Side chains at the interface of a minibinder and a DUF2513 protein

The starting design is a helical minibinder of 83 residues, and it has no reliably predicted way of sitting on its target, a DUF2513 domain-containing protein from Coriobacteriia. Every structure and outcome here reflects a computed view of the interface, not a laboratory measurement.

The target sequence is: MRDYNLMRNMLVFIGCSDGDLNLVDFQRFGDASAVRGELSRLRQEGLVESSMEFEPSYNNGTAKGLTREGAAFLRDIEDDCAWALMAKTLEDAGLDLSYPLLKKVCETIVERCVMSKIPEI

The starting binder sequence is: PSDSEKVAAFIASVRASARSPEPFTEEDAKALGRRVDENRQALKNATLEEALEVIIALIELFKNRPSPSLEQVILQAMDIAGQ

Co-folded model of the target and the binder:
């Protein structure tokens, strides 16, 4: 199962960074295998610009930033309150969602959270 | 039946499908799509908690029966529930 908190932490970190990031820069978020796997997924999904050299035997790849799609997805998931609900929902499901489904789940939760708070006041 | 009762019945049906030992066929995905359409108004009117339970139930079904057809049905259901 995908570690969705690791995914979000890496997207936030890349989005806040002004320069290229090496694999070692992500070690604060998880072990090297988990970070490498997640970065590979983010690249494959088209959310992160990176070199294609994230090989297990090499320490010479970079994350160059978020793509336009990656930045849009980060905006959907950046609210901590909504993210707690998204993460719980995704973890309870226990499945690696394709990016289109993942994005739709997050959008649905954000939309419902906004509407719920508006009527309450 | 009320919209909440329709949503509860929909959730229970999806969870029953997720727990079934029977294969989830292409026809089952199409039938689920028709049920989503039949419950469109109830899904639009769902509370946050109801919408989350729908999402969880559909993803639990997908976990056990991944297919492109089911994914498309789930995307449509979530689009309706997000309105």
């Amino acid at each position: 199962m995908r570690d969705y908190n690791l995914m979000r932490n890496m997207l936030v970190f890349i989005g806040c960074s002004d320069g290229d990031l090496n694999l070692v820069d992500f070690q604060r978020f998880g072990d090297a295998s988990a970070v490498r796997g997640e970065l590979s997924r983010l690249r494959q999904e088209g959310l992160v610009e990176s070199s294609m050299e994230f090989e297990p035997s090499y320490n010479n790849g970079t994350a160059k930033g978020l793509t336009r799609e990656g930045a849009a997805f980060l905006r959907d998931i950046e609210d901590d309150c909504a993210w707690a609900l998204m993460a719980k929902t995704l973890e309870d499901a226990g499945l690696d969602l394709s990016y289109p489904l993942l994005k739709k789940v997050c959008e649905t939760i954000v939309e419902r959270c906004v509407m719920s708070k508006i009527p309450e006041i | 039946p009320s919209d909440s009762e329709k949503v509860a019945a929909f959730i229970a049906s999806v969870r029953a499908s997720a727990r079934s030992p029977e294969p989830f066929t292409e026809e089952d995905a199409k039938a689920l799509g028709r049920r989503v359409d039949e419950n469109r108004q109830a899904l639009k009117n769902a509370t946050l908690e109801e919408a989350l339970e729908v999402i969880i139930a559909l993803i639990e079904l997908f976990k056990n029966r991944p297919s492109p057809s089911l994914e498309q049905v789930i995307l449509q259901a979530m689009d309706i529930a997000g309105q």

Each candidate is made from the best design so far, the incumbent, and compared with it. Mutations are always in the binder, and target residues are identified as such.

The F62L candidate is set against the starting design, and its predicted binding is better. The binder now takes a definite position, with L62 of helix 3 resting on target L95. Leucine may fit this hydrophobic spot more easily than an aromatic ring, although there are no dependable earlier contacts to compare. F62L is carried forward.

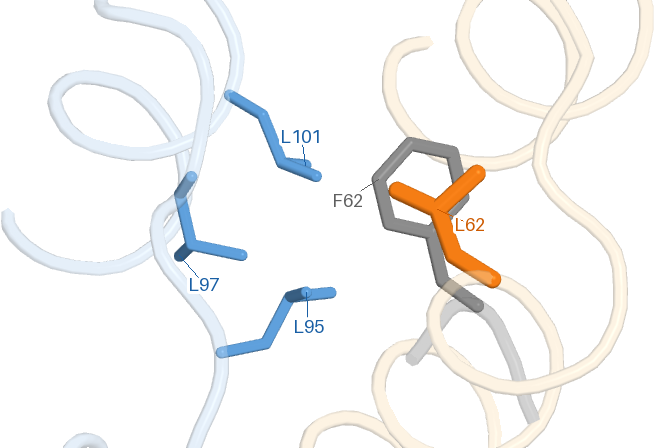
F62L near target L95, L97 and L101, with the old side chain in gray, the new one in orange and target residues in blue. The close-ups each come from a single predicted structure, whose polar contacts are dashed; the text counts only contacts that most of the models share.

Introducing G82A is expected to leave binding about the same. In helix 4, glycine only grazes target T108 and E111, whereas alanine settles against T108. Elsewhere, binder I74 loses contact with target L101, so the gain and loss may cancel. The incumbent keeps G82.

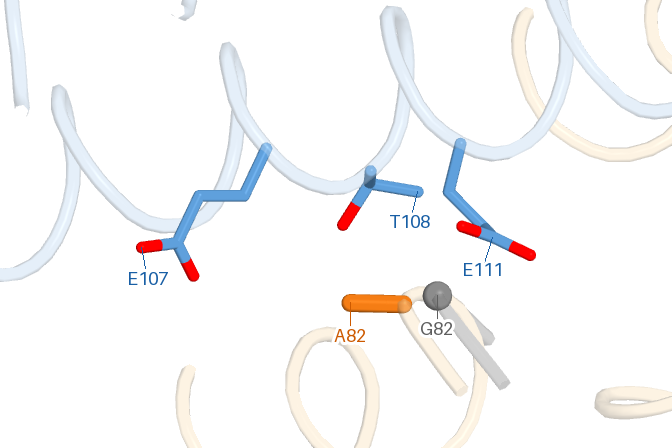
G82A beside target E107, T108 and E111.

As a variant of the incumbent, A46V is predicted to be a far weaker binder. A46 lies in a loop and makes a backbone hydrogen bond to target R112, but with valine the binder cannot be placed reliably. Valine branches right next to the backbone, which may disfavor the loop shape that this bond needs. A46 stays.

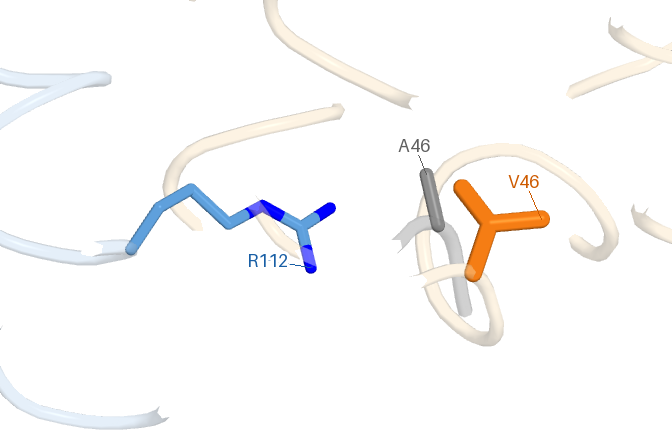
A46V laid onto the earlier design's pose, with target R112.

G82K appears in the prediction to impair binding severely. Glycine's slight contact with target T108 and E111 gives way to a complex with no settled arrangement. Lysine might seem a natural partner for that glutamate, but perhaps a long, charged side chain is harder to accommodate here than alanine's methyl group. The mutation is dropped.

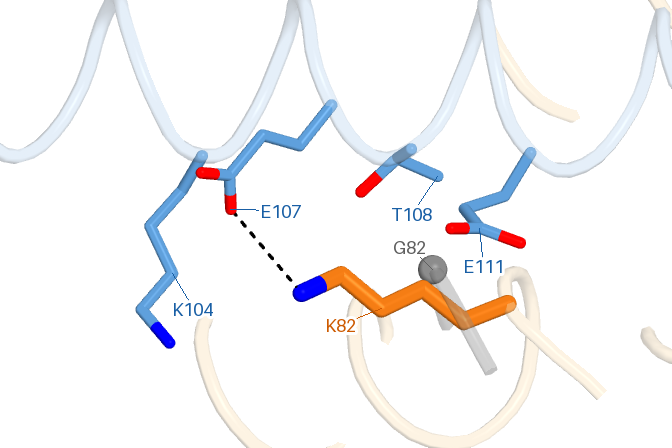
G82K with target K104, E107, T108 and E111.

The A81L candidate, modelled in complex with the target, is seemingly a stronger binder. This helix 4 position keeps its backbone hydrogen bond to target R112, and the changes lie elsewhere. Binder M78 gains contact with target V105, while binder L48 and I74 leave target L85 and L101, respectively. Leucine may adjust how the helix sits, though the contacts give no clear explanation. A81L joins F62L in the incumbent.

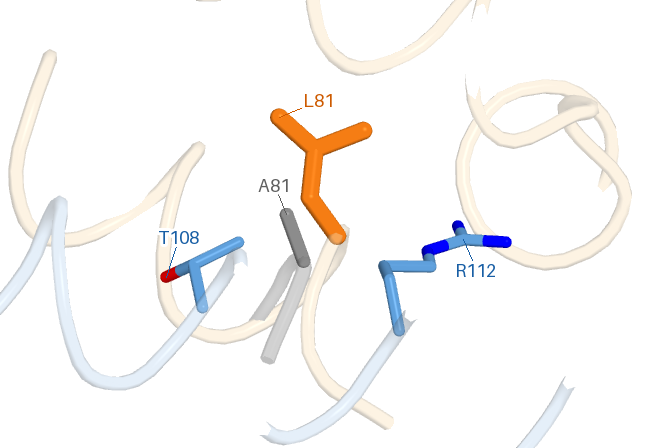
A81L near target T108 and R112.

Compared with the incumbent, K63L is judged far worse in predicted binding. K63 in helix 3 lies against target L95, and with leucine there the binder has no dependable placement. Lysine offers both a hydrocarbon stem for packing and a charged tip that can face water, and this position may need that combination. K63 is retained.

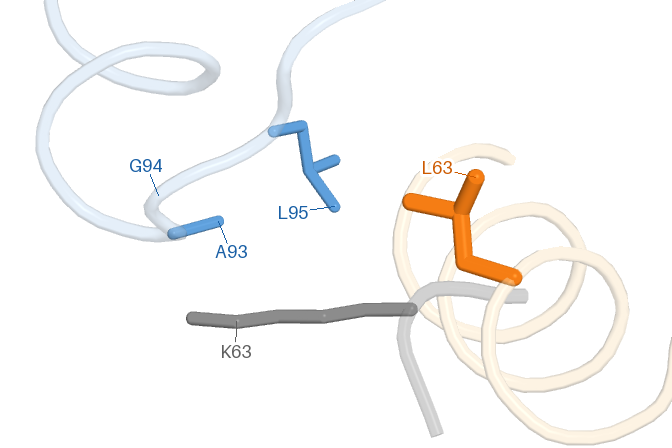
K63L beside target A93, G94 and L95.

Introducing M78L and D79E together is expected to strengthen binding. In helix 4, L78 preserves methionine's packing against target K104 and V105 and its backbone hydrogen bond to target T108. E79 keeps aspartate's salt bridge with target K104 and now also lies against that residue, plausibly because glutamate is one carbon longer. Neither mutation is tested alone, so the credit belongs to the pair, and both are carried forward.

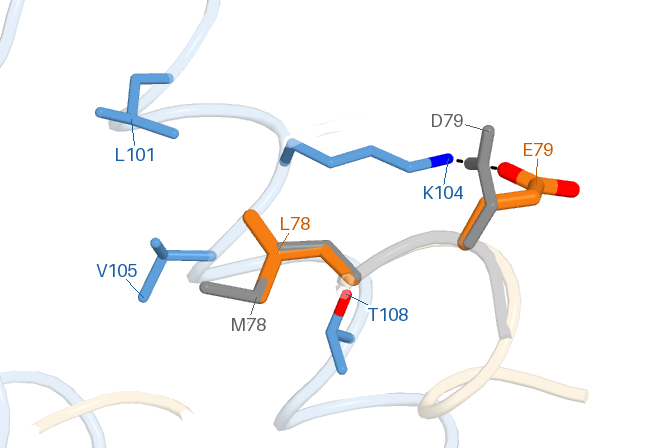
M78L and D79E with target L101, K104, V105 and T108.

As a variant of this updated incumbent, K63L is a far weaker binder in the prediction. Lysine here touches target G94 as well as L95, and replacing it again leaves the binder's position uncertain. The changes in helix 4 do not make this lysine dispensable, and it stays.

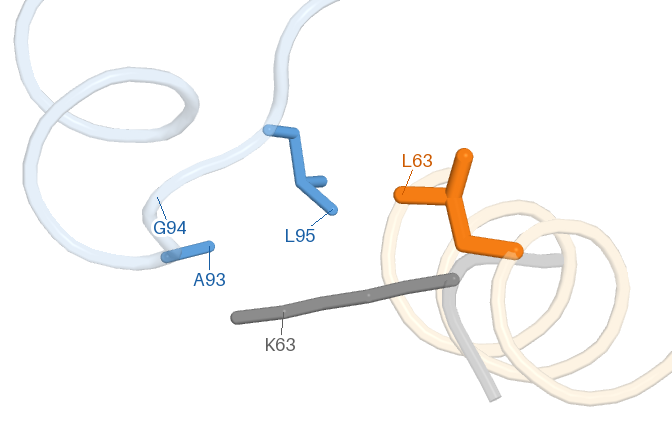
K63L near target A93, G94 and L95.

The pair I74K and L78V appears to impair predicted binding, and the binder adopts a different pose. Before, I74 only brushes target L101, while L78 engages target K104, V105 and T108. Afterward, K74 hydrogen bonds to target T89, and V78 rests on target D92 and A93. Helix 4 thus faces another patch, which seems a poorer match. Either the added charge or the shorter side chain could be responsible, and neither is kept.

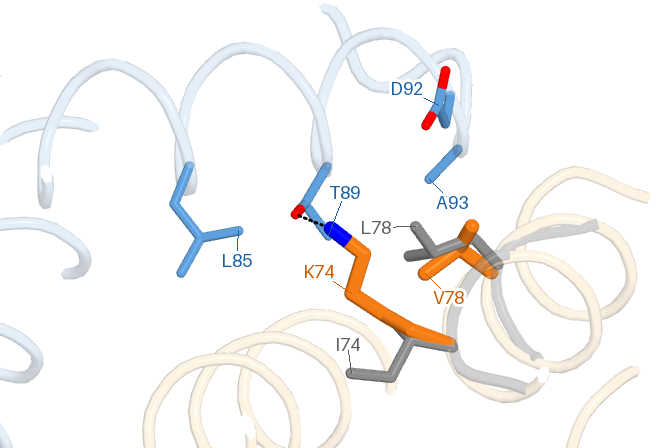
I74K and L78V, with the old binder laid onto the new pose beside target L85, T89, D92 and A93.

Modelled with the target, L81D is seemingly a weaker binder. Leucine's backbone hydrogen bond to target R112 disappears, and aspartate finds no lasting contact. Binder I55 gains packing with target T108, but E79 loses its packing with target K104. Aspartate favors helices less than alanine or leucine does, so it may unsettle the backbone that makes the bond. L81 remains.

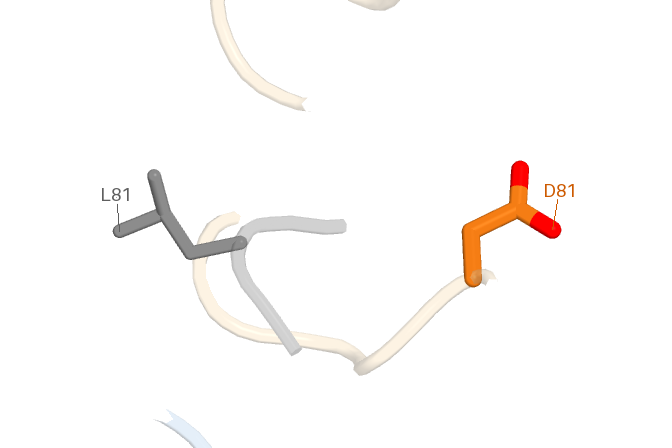
L81D, with the old binder laid onto the new pose and no target residue close enough to be drawn.

The A46Y candidate is weighed against the incumbent, and its computed binding is far worse. Tyrosine retains the loop's backbone hydrogen bond to target R112, so the contacts do not explain the loss. A preserved bond is no guarantee of a preserved ranking. The incumbent keeps alanine.

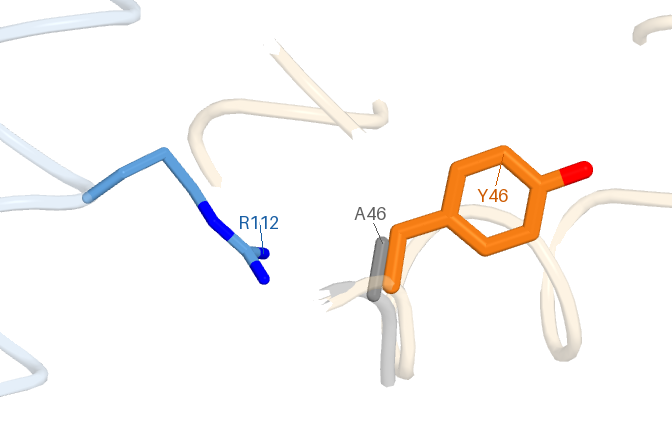
A46Y beside target R112.

Introducing L78F is predicted to lower binding sharply. Phenylalanine keeps leucine's contacts with target K104, V105 and T108 and also reaches target L101. Binder L48 and L52 now meet target L85, and I55 meets target T108, while E79 loses its packing with target K104. The ring may force a less favorable fit despite the added contacts. L78 is retained.

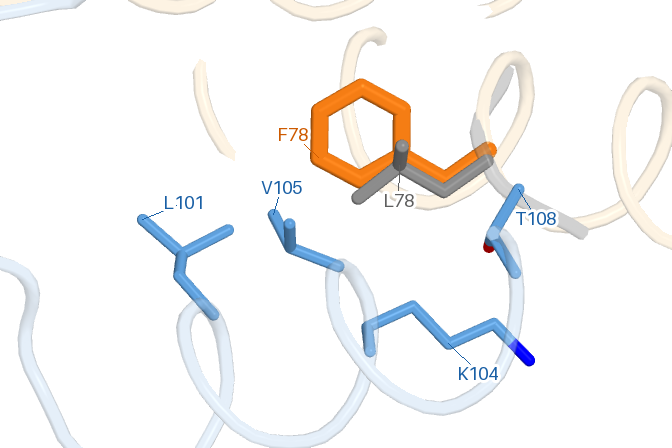
L78F among target L101, K104, V105 and T108.

As a variant of the incumbent, K63M is expected to bind far more weakly. Lysine's contacts with target G94 and L95 give way to an unresolved binding arrangement. Methionine is long and flexible but uncharged, so this result, together with K63L, suggests that lysine's charged tip matters, even though no salt bridge is seen. K63 stays.

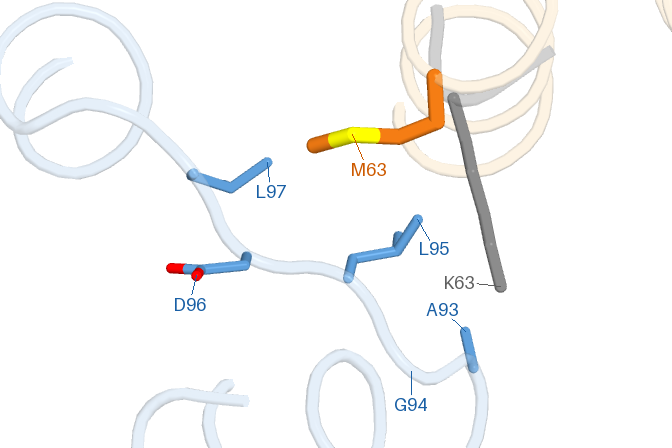
K63M with target A93, G94, L95, D96 and L97.

I59L appears to improve modelled binding. In helix 3, isoleucine rests on target A93, L95 and L97, while leucine keeps A93 and L97 and trades L95 for target L101. The two side chains are equal in size and both hydrophobic, so the benefit probably comes from shape, or from leucine's greater liking for a helix. I59L enters the incumbent.

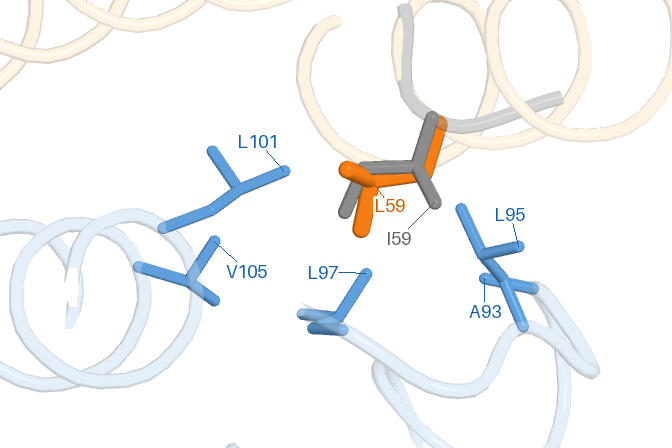
I59L among target A93, L95, L97, L101 and V105.

The A46L candidate, modelled in the complex, seems to bind about as well as the incumbent. The backbone hydrogen bond to target R112 persists, and contact with target V105 passes from binder I55 to L59. Size alone is therefore unlikely to explain the valine and tyrosine results. Shape may matter more, although those mutations were made in earlier incumbents. A46 is kept.

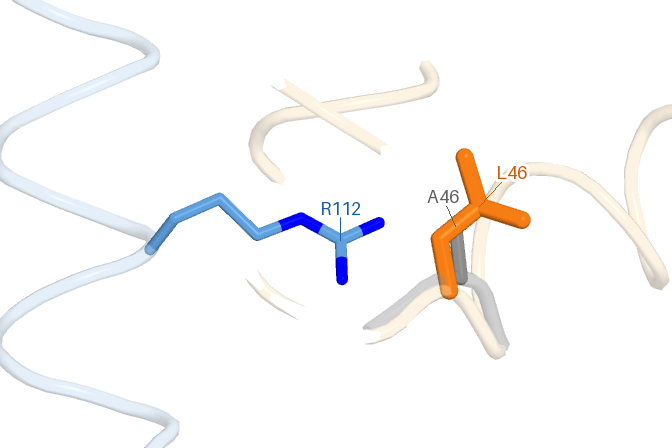
A46L next to target R112.

Set against the incumbent, I56T is judged better in predicted binding. In helix 3, isoleucine skims target T89 and D92, and threonine skims only T89. Nearby, binder I55 gains contact with target I109, and L59 shifts from target L101 to V105. A smaller, polar residue may suit this polar edge and let its neighbors settle. I56T is carried forward.

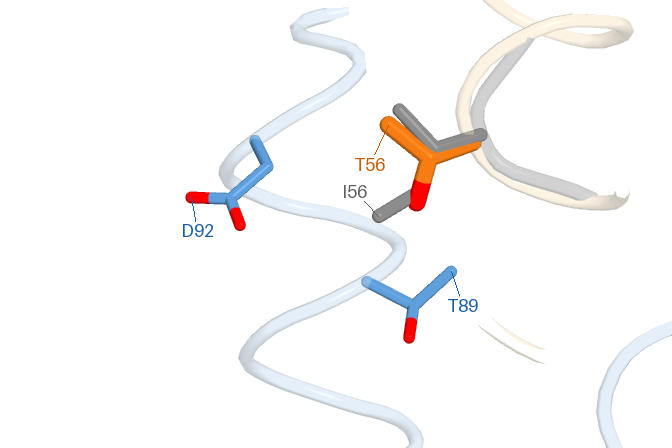
I56T near target T89 and D92.

Introducing I55W with L81D is expected to lower binding. I55 in helix 3 lies against target T89, V105 and I109, whereas tryptophan covers target L101, K104, V105 and T108 and hydrogen bonds to T108. D81 again loses the bond to target R112. Binder L48 gains target L85 and C113, and L75 gains target P100, but L59 leaves target L97 and V105, and K63 leaves target G94. Since L81D is unfavorable alone, tryptophan's own effect is unclear. Neither mutation is kept.

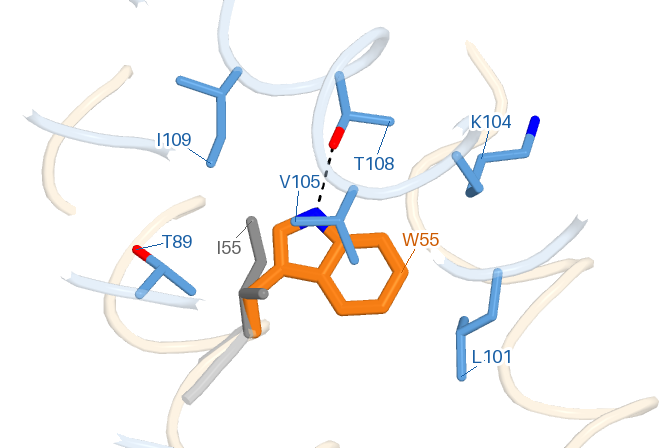
I55W with target T89, L101, K104, V105, T108 and I109.

The best design overall carries I56T, I59L, F62L, M78L, D79E and A81L. It is predicted to bind far better than the start, and its interface is modelled with confidence.

Its sequence is: PSDSEKVAAFIASVRASARSPEPFTEEDAKALGRRVDENRQALKNATLEEALEVITALLELLKNRPSPSLEQVILQALEILGQ

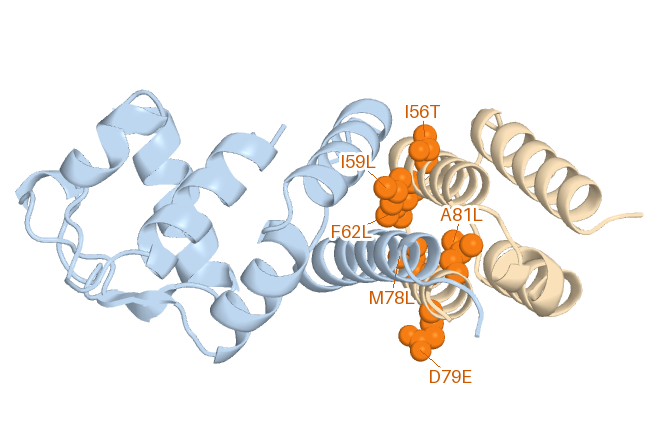
The whole final complex, with the target in pale blue, the binder in pale orange and side chains that differ from the start as orange spheres.

Against this target, the predictions favor two helices presenting medium-sized aliphatic side chains. On helix 3, L52 and I55 cover target L85, T89, V105 and I109, while L59 and L62 cover target A93, L95, L97 and V105. On helix 4, L75 and L78 lie along target L101, K104, V105 and T108. Polar contacts border this core: E71 hydrogen bonds to target S98, E79 forms a salt bridge with target K104, and K44, A46 and L81 make backbone hydrogen bonds to target R112.

Among the binder positions varied, the predictions favor leucine at 59, 62 and 81, leucine at 78 paired with glutamate at 79, threonine at 56 and lysine at 63. They accept alanine or leucine at 46 and glycine or alanine at 82. They argue against hydrophobic replacements for K63, valine or tyrosine at 46, phenylalanine at 78, aspartate at 81, lysine at 82, and the combination of I74K with L78V.